# A minibinder against an archaeal translation elongation factor-like protein

The surface this binder covers is a patch of β-strands bearing aromatic and small hydrophobic side chains, bordered by glutamate-rich loops. It belongs to a translation elongation factor-like protein from a Candidatus Heimdallarchaeota archaeon. All structures and binding effects described here are computed predictions, not experimental findings.

Target sequence: MLAEEKVGEVFKFFAEPSVAAINVSDEIKIGDEIQFLGATTCFKMKVKSMEIEGESVEKVTAGQKVGIKVPERVRPNDEVYRVTE

Starting binder, 63 residues: DYEGVDIGGYRILELRPLSRVRILVRYLDLRSGRIFEVVVRKRNLLQYLEYLYFRSPSEAARR

This is the structural model for those sequences.
């Protein structure tokens, strides 16, 4: 497993909906595989949905704040990477 | 407390304790007029309100 390109950083985790709020630093698209990495965090997931300000979007780019539902807890400052291969 | 308070694009209509640990949050989406209910743990109430703010449309109401 390789974390090849940083695409964002978690700034908040909302426990009830299990949503990671992410400051995006590079493009993320529906269908991408991403990895969350931090001191207590190491997992991958396929991006199946994304929201900006409550609206579903297919793509996000640097500078946006995106919400992504995650299967595991994440923490502020966990990094997000796009995974290839 | 938060009943009647607007959190971004949402208005809190009712906060009703259901047990020692759970509370019902009923809220209005000011943009659509739809009303939603969710049951959350009391310890997560404030974070859930922050989530509502995070999801709020920033300029959608002016369009």
């Amino acid at each position: 497993m390789l974390a090849e390109e940083k695409v964002g950083e978690v700034f908040k985790f909302f426990a009830e909906p299990s949503v990671a709020a992410i400051n995006v630093s590079d493009e993320i698209k529906i269908g991408d595989e991403i990895q969350f990495l931090g001191a207590t965090t190491c997992f991958k997931m396929k991006v199946k949905s994304m929201e900006i300000e409550g609206e579903s979007v297919e793509k996000v780019t640097a500078g946006q704040k995106v919400g992504i539902k995650v299967p595991e807890r994440v923490r502020p400052n966990d990094e997000v990477y796009r995974v290839t291969e | 407390d938060y009943e009647g308070v607007d959190i971004g694009g949402y208005r809190i209509l009712e906060l009703r304790p259901l047990s020692r640990v759970r509370i019902l949050v009923r809220y209005l989406d000011l943009r659509s007029g739809r009303i939603f209910e969710v049951v959350v743990r009391k310890r997560n109430l404030l974070q859930y309100l922050e989530y509502l703010y995070f999801r709020s449309p920033s300029e959608a109401a002016r369009r």

The binder meets this surface mainly through a helix. Its F54 sits against target F11, F14, A21 and G67, its Y51 covers target F14, P17 and V19, and its Y48 lies along target E16 and P17. Binder Q47 rests on target F14 and hydrogen-bonds to the backbone of target F13 and A15.

Around these, binder V40, R41 and N44 gather at target E16, and binder S58 hydrogen-bonds to target E53. Salt bridges join binder R31, E50 and R55 to target E55, K12 and E51, respectively. Every substitution below is in the binder, and each mutant is compared with the parent sequence, meaning the best design so far.

## 1. F54->I, S56->E and S58->H

In this model, F54->I, S56->E and S58->H together appear to leave the binder far worse at binding the target. The mutant cannot be placed reliably, so we must reason from the parent. Isoleucine removes the ring lying on the target's strands, glutamate brings negative charge near target E53, and histidine replaces a serine that hydrogen-bonds to that same residue. Any of these could contribute, and none is kept.

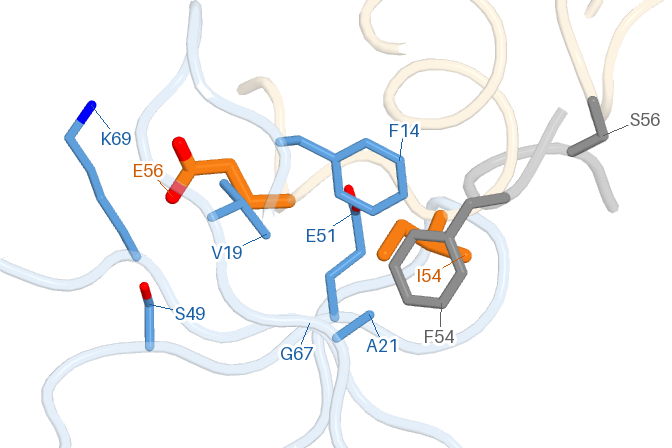
F54->I and S56->E near target F14, V19, A21, E51 and G67, with old side chains in gray, new ones in orange and target residues in blue. Here and below, any dashes link polar atoms that lie close in one sampled model; some don't hold up in repeat predictions, and the text doesn't count them.

## 2. F54->Y

What F54->Y produces is much weaker predicted binding, with no dependable bound structure. The only addition is a hydroxyl, but the parent's ring sits in a largely nonpolar site formed by target F11, F14, A21 and G67. The hydroxyl probably lacks either room or a partner to repay the cost of shedding water. Phenylalanine stays.

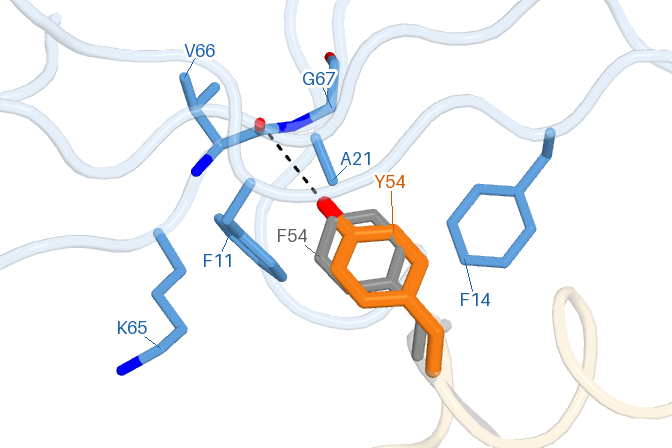
F54->Y among target F11, F14, A21, K65, V66 and G67.

## 3. Q47->M

Relative to the parent sequence, Q47->M weakens the modelled association with the target. Methionine lies against target F14 and A15, but it cannot reproduce the glutamine amide's hydrogen bonds to the backbone of target F13 and A15. Elsewhere, binder R31 gains a hydrogen bond to the backbone of target E53. Apparently neither this nor the nonpolar contact makes up for the amide, and the parent is retained.

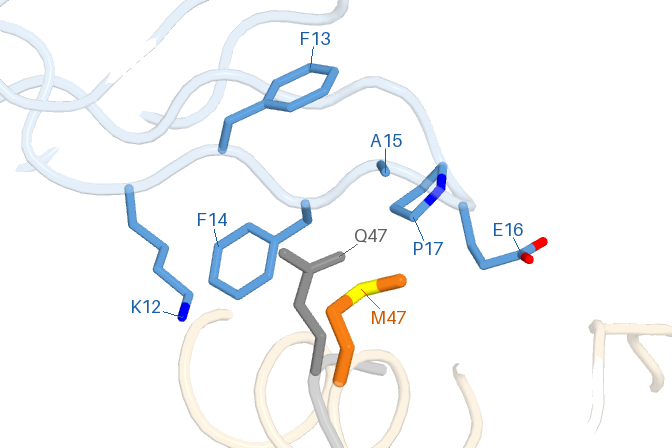
Q47->M beside the target segment from K12 to P17.

## 4. Q47->E, E50->S and Y51->I

For the mutant carrying Q47->E, E50->S and Y51->I, the computed result is a large loss of binding relative to the parent sequence. No trustworthy pose emerges. Along the helix, glutamate removes the side-chain donor facing the target backbone, serine gives up the charge paired with target K12, and isoleucine replaces the ring covering target F14, P17 and V19. Their effects cannot be separated, and all are dropped.

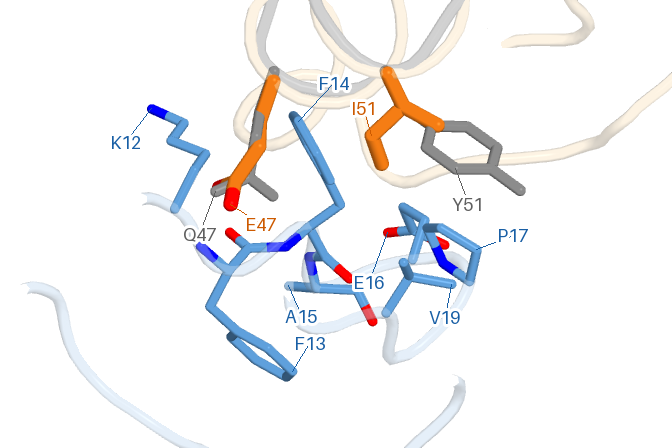
Q47->E and Y51->I laid onto the parent's pose, with target K12 to P17 and V19.

## 5. Y2->I, L30->K and V40->I

Swapping in Y2->I, L30->K and V40->I is expected to make this a stronger binder of the target. Binder positions 2 and 30 lie in loops and make no lasting target contact before or after. Position 40, on the fourth strand, leans on target E16 as either valine or isoleucine.

The larger isoleucine may fit the glutamate's aliphatic stem better, and an added lysine may suit an acidic target at a distance, but the contacts do not single out a cause. All three substitutions enter the parent sequence.

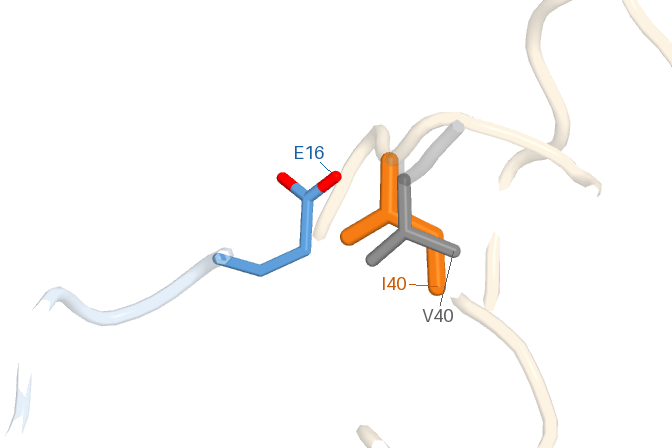
V40->I next to target E16.

## 6. Q47->N

In this model, Q47->N appears to leave the binder better at binding the target. Asparagine keeps the hydrogen bonds to the backbone of target F13 and A15, along with the contact on target F14. Elsewhere, binder R31 loses some packing against target E55.

Since the partners at position 47 are unchanged, the gain plausibly comes from geometry or flexibility: the same amide on a side chain shorter by a methylene has less freedom to lose on binding. N47 is carried forward.

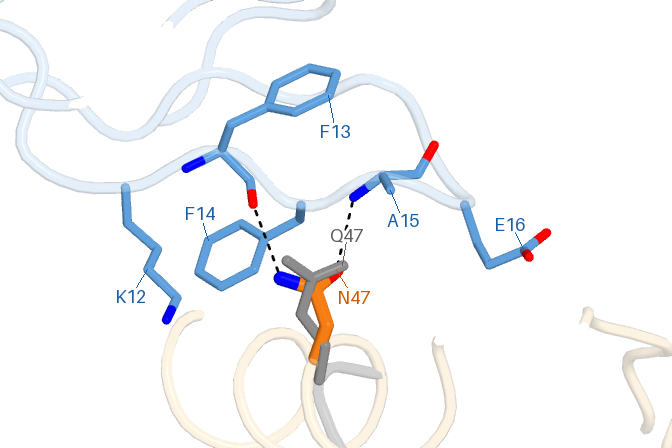
Q47->N alongside target K12, F13, F14, A15 and E16.

## 7. R41->L, R55->K and P57->V

What R41->L, R55->K and P57->V produce together is far weaker computed binding. Binder position 41 keeps its hydrogen bond to target E16, which uses the binder's main chain. Binder R55 had formed a salt bridge with target E51 and both nestled against target G54 and shared a backbone hydrogen bond with it, whereas lysine only grazes target E53 and G54.

Valine at 57, like proline, hardly reaches target E53, and binder S58 trades its backbone hydrogen bond to that residue for simple contact. Keeping a positive charge at 55 does not preserve this edge of the interface here, although losing the proline could also be responsible. The parent stands.

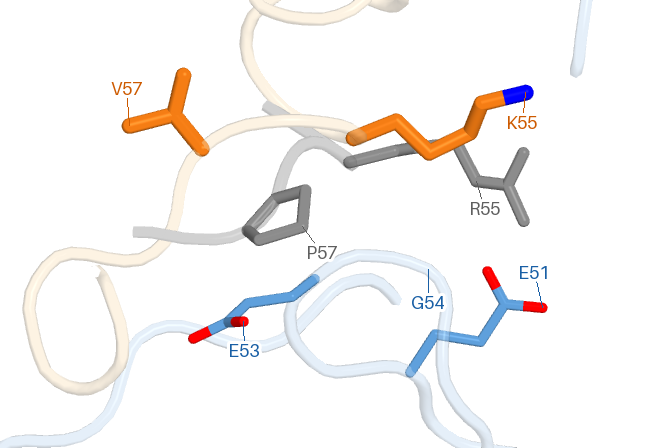
R55->K and P57->V facing target E51, E53 and G54.

## 8. R41->F, N47->S and Y51->R

Relative to the parent sequence, R41->F, N47->S and Y51->R greatly weaken the predicted association, and the binder's placement becomes uncertain. Serine may be too short to bridge the backbone of target F13 and A15, while arginine would put a charge over nonpolar target F14, P17 and V19. Phenylalanine at 41 could in principle keep the main-chain bond to target E16, though it removes a nearby positive charge. No single culprit is isolated, and the set is discarded.

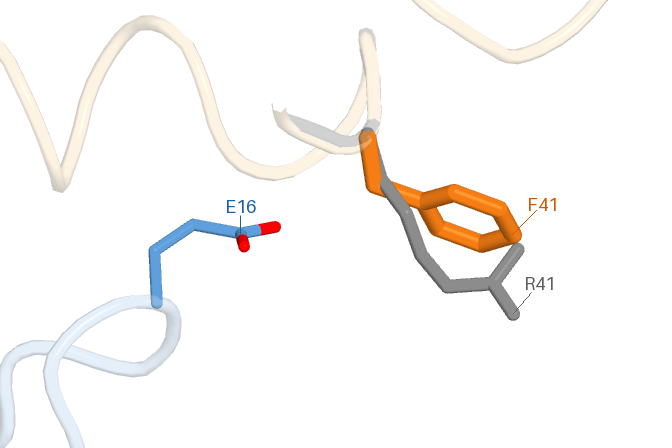
R41->F laid onto the parent's pose beside target E16.

## 9. P57->K

When binding is computed for the P57->K mutant, the result is a large loss against the parent sequence. Proline only brushes target E53, whereas lysine lies against target E53 and E55 and forms a salt bridge with the latter. These contacts look favorable and do not explain the result. One possibility is that proline's restricted backbone holds the loop after the helix in a useful shape, which would also fit mutant 7. P57 stays.

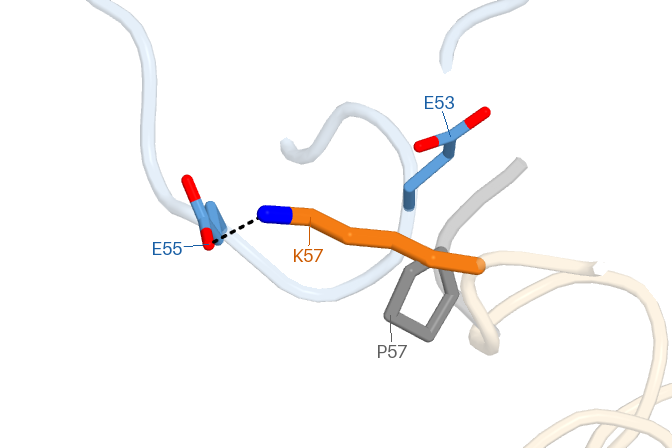
P57->K with target E53 and E55.

## 10. N47->L

Swapping in N47->L is predicted to leave a much weaker binder. Leucine is close to asparagine in shape and still touches target F14, but the hydrogen bonds to the backbone of target F13 and A15 disappear. Binder E50 also gains contact with target F14, while binder R55 loses its packing against target G54.

Taken with the methionine mutant, this suggests that filling the space is insufficient, because the target's backbone needs a polar partner here. Asparagine is retained.

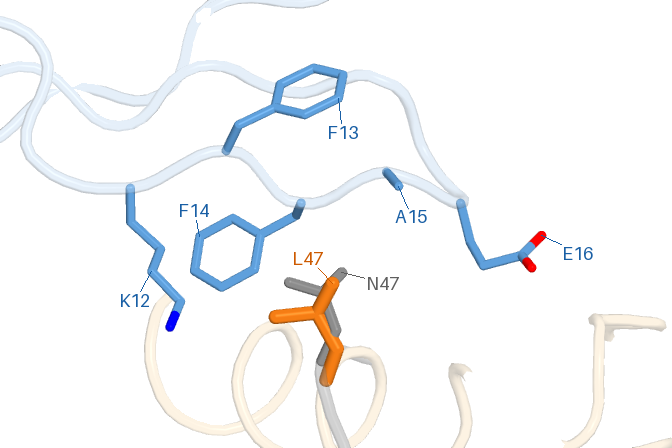
N47->L beside the target segment from K12 to E16.

## 11. R41->M, N47->P and F54->Y

In this model, R41->M, N47->P and F54->Y appear to leave the binder far worse at binding, with no credible docked arrangement. Tyrosine at 54 was enough to do this in the starting design. Proline additionally removes the amide facing target F13 and A15 and may distort the binder's helix. The effect of methionine near target E16 cannot be read against that background, and the parent is unchanged.

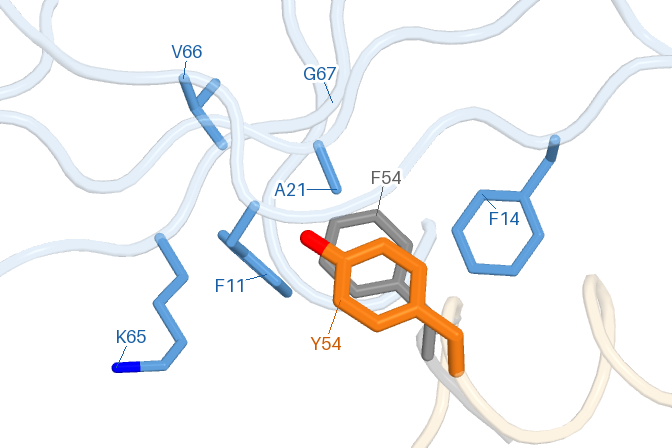
F54->Y with target F11, F14, A21 and K65 to G67.

## 12. D1->S, L15->A and L24->M

What D1->S, L15->A and L24->M produce is tighter predicted binding. They sit at the binder's N-terminus, on its second strand and on its third strand, and none makes persistent target contact in either form. The contacts therefore offer no explanation. Removing a negative charge might help against an acidic surface, or the strand changes might adjust how the fold supports the helix. All three join the parent sequence.

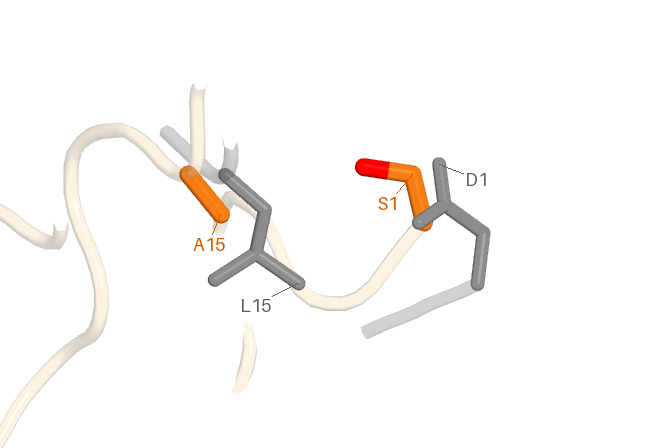
D1->S and L15->A, with no target residue near enough to be drawn.

## 13. N47->D, Y48->F and S56->Q

Relative to the parent sequence, N47->D, Y48->F and S56->Q sharply weaken the modelled association, leaving no reliable complex to inspect. Aspartate has asparagine's shape, but its charged side chain cannot donate a hydrogen bond to the target backbone. Phenylalanine removes the hydroxyl from the ring beside target E16 and P17, and glutamine enlarges a loop residue that scarcely meets target E53. The aspartate is a reasonable but unproven suspect, and none is adopted.

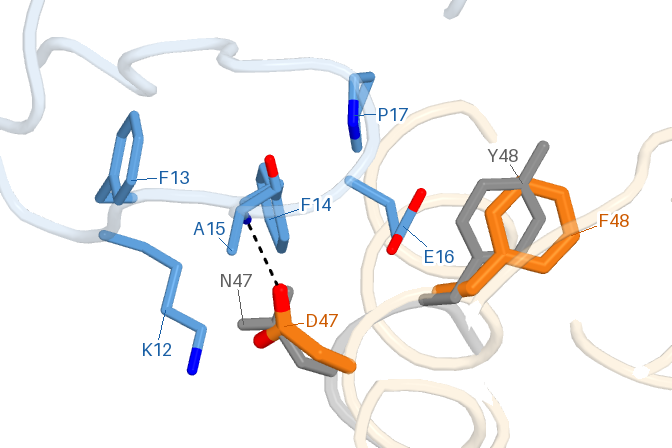
N47->D and Y48->F next to target K12 through P17.

## 14. E14->R, N47->E and S58->P

For the mutant with E14->R, N47->E and S58->P, the predicted result is a loss of binding relative to the parent sequence. Glutamate at 47 keeps contact with target F14 and a hydrogen bond to the backbone of target A15, but loses the bond to target F13. That fits a side chain able to accept but not donate.

Proline at 58 rests against target E53 without serine's hydrogen bonds, and binder F54 loses a contact that the parent makes with target V66. Binder position 14, on the second strand, has no steady target contact either way. The cost may be shared among the substitutions, and the parent is kept.

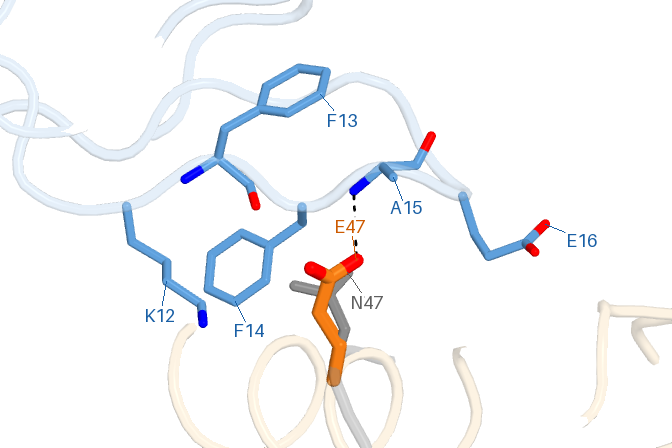
N47->E with target K12, F13, F14, A15 and E16.

## 15. N47->D, Y48->F and S56->A

Swapping in N47->D, Y48->F and S56->A is expected to give a far weaker binder, and its pose is unresolved. This repeats mutant 13 with a small residue at 56, so bulk near target E53 is an unlikely common cause. Suspicion shifts toward the shared substitutions facing target F13 to P17, although both mutants also lose the serine. Nothing is carried forward.

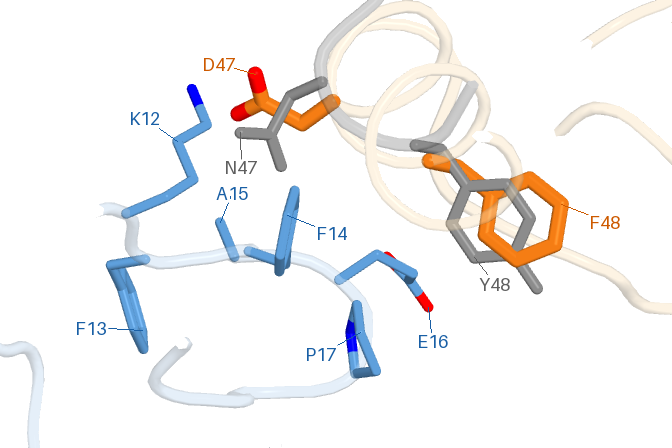
N47->D and Y48->F alongside target F13, F14, A15, E16 and P17.

## 16. N44->D, Y48->W and R55->Y

In this model, N44->D, Y48->W and R55->Y appear to leave the binder much worse at binding the target, with no convincing placement. Aspartate would set a negative charge against target E16, where asparagine made a hydrogen bond. Tryptophan may crowd target E16 and P17, and tyrosine cannot form the salt bridge to target E51. Each is a plausible liability, and the parent remains.

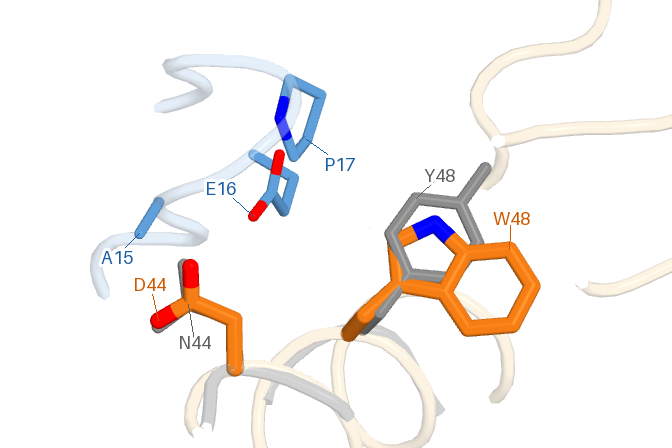
N44->D and Y48->W laid onto the parent's pose, with target A15, E16 and P17.

## The final design and what this target wants

The best design is mutant 12, which carries D1->S, Y2->I, L15->A, L24->M, L30->K, V40->I and Q47->N. It is predicted to bind far better than the starting design, and its interface is modelled with confidence.

Final sequence: SIEGVDIGGYRILEARPLSRVRIMVRYLDKRSGRIFEVVIRKRNLLNYLEYLYFRSPSEAARR

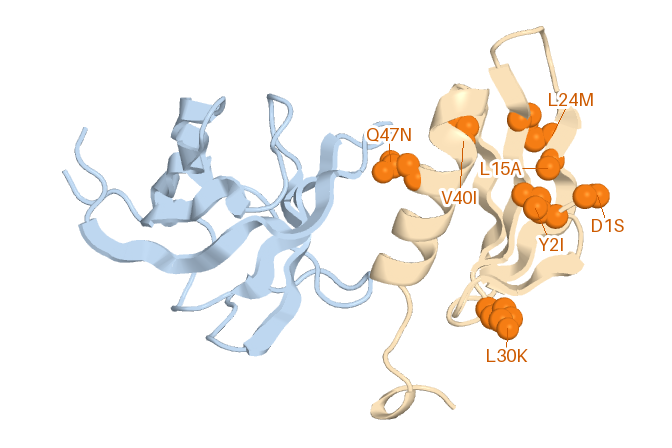
The whole final complex, with the target in pale blue, the binder in pale orange and side chains that differ from the start as orange spheres.

The predictions favor a helix that lays aromatic rings on the target's hydrophobic patch and offers an amide to the neighboring backbone. The clearest evidence comes from single substitutions. Binder position 54 prefers phenylalanine to tyrosine against target F11, F14, A21, V66 and G67. Position 47 does best with asparagine, bonded to the backbone of target F13 and A15, and position 57 prefers proline even to a lysine that adds a salt bridge.

Other preferences rest on contacts and combined substitutions, so they are less certain. The favored binder keeps Y48 and Y51 around target P17, and I40, N44 and the R41 backbone at target E16. Its E50 pairs with target K12, while its R31, R55 and S58 engage the acidic target loop from E51 to E55. Positions away from the interface can also improve predicted binding.

The predictions argue against a hydroxyl on the ring at binder position 54, a nonpolar side chain at 47 and lysine at 57. More tentatively, they disfavor acidic residues at 44 or 47, loss of the ring at 51, and replacing the arginine at 55 or the serine at 58.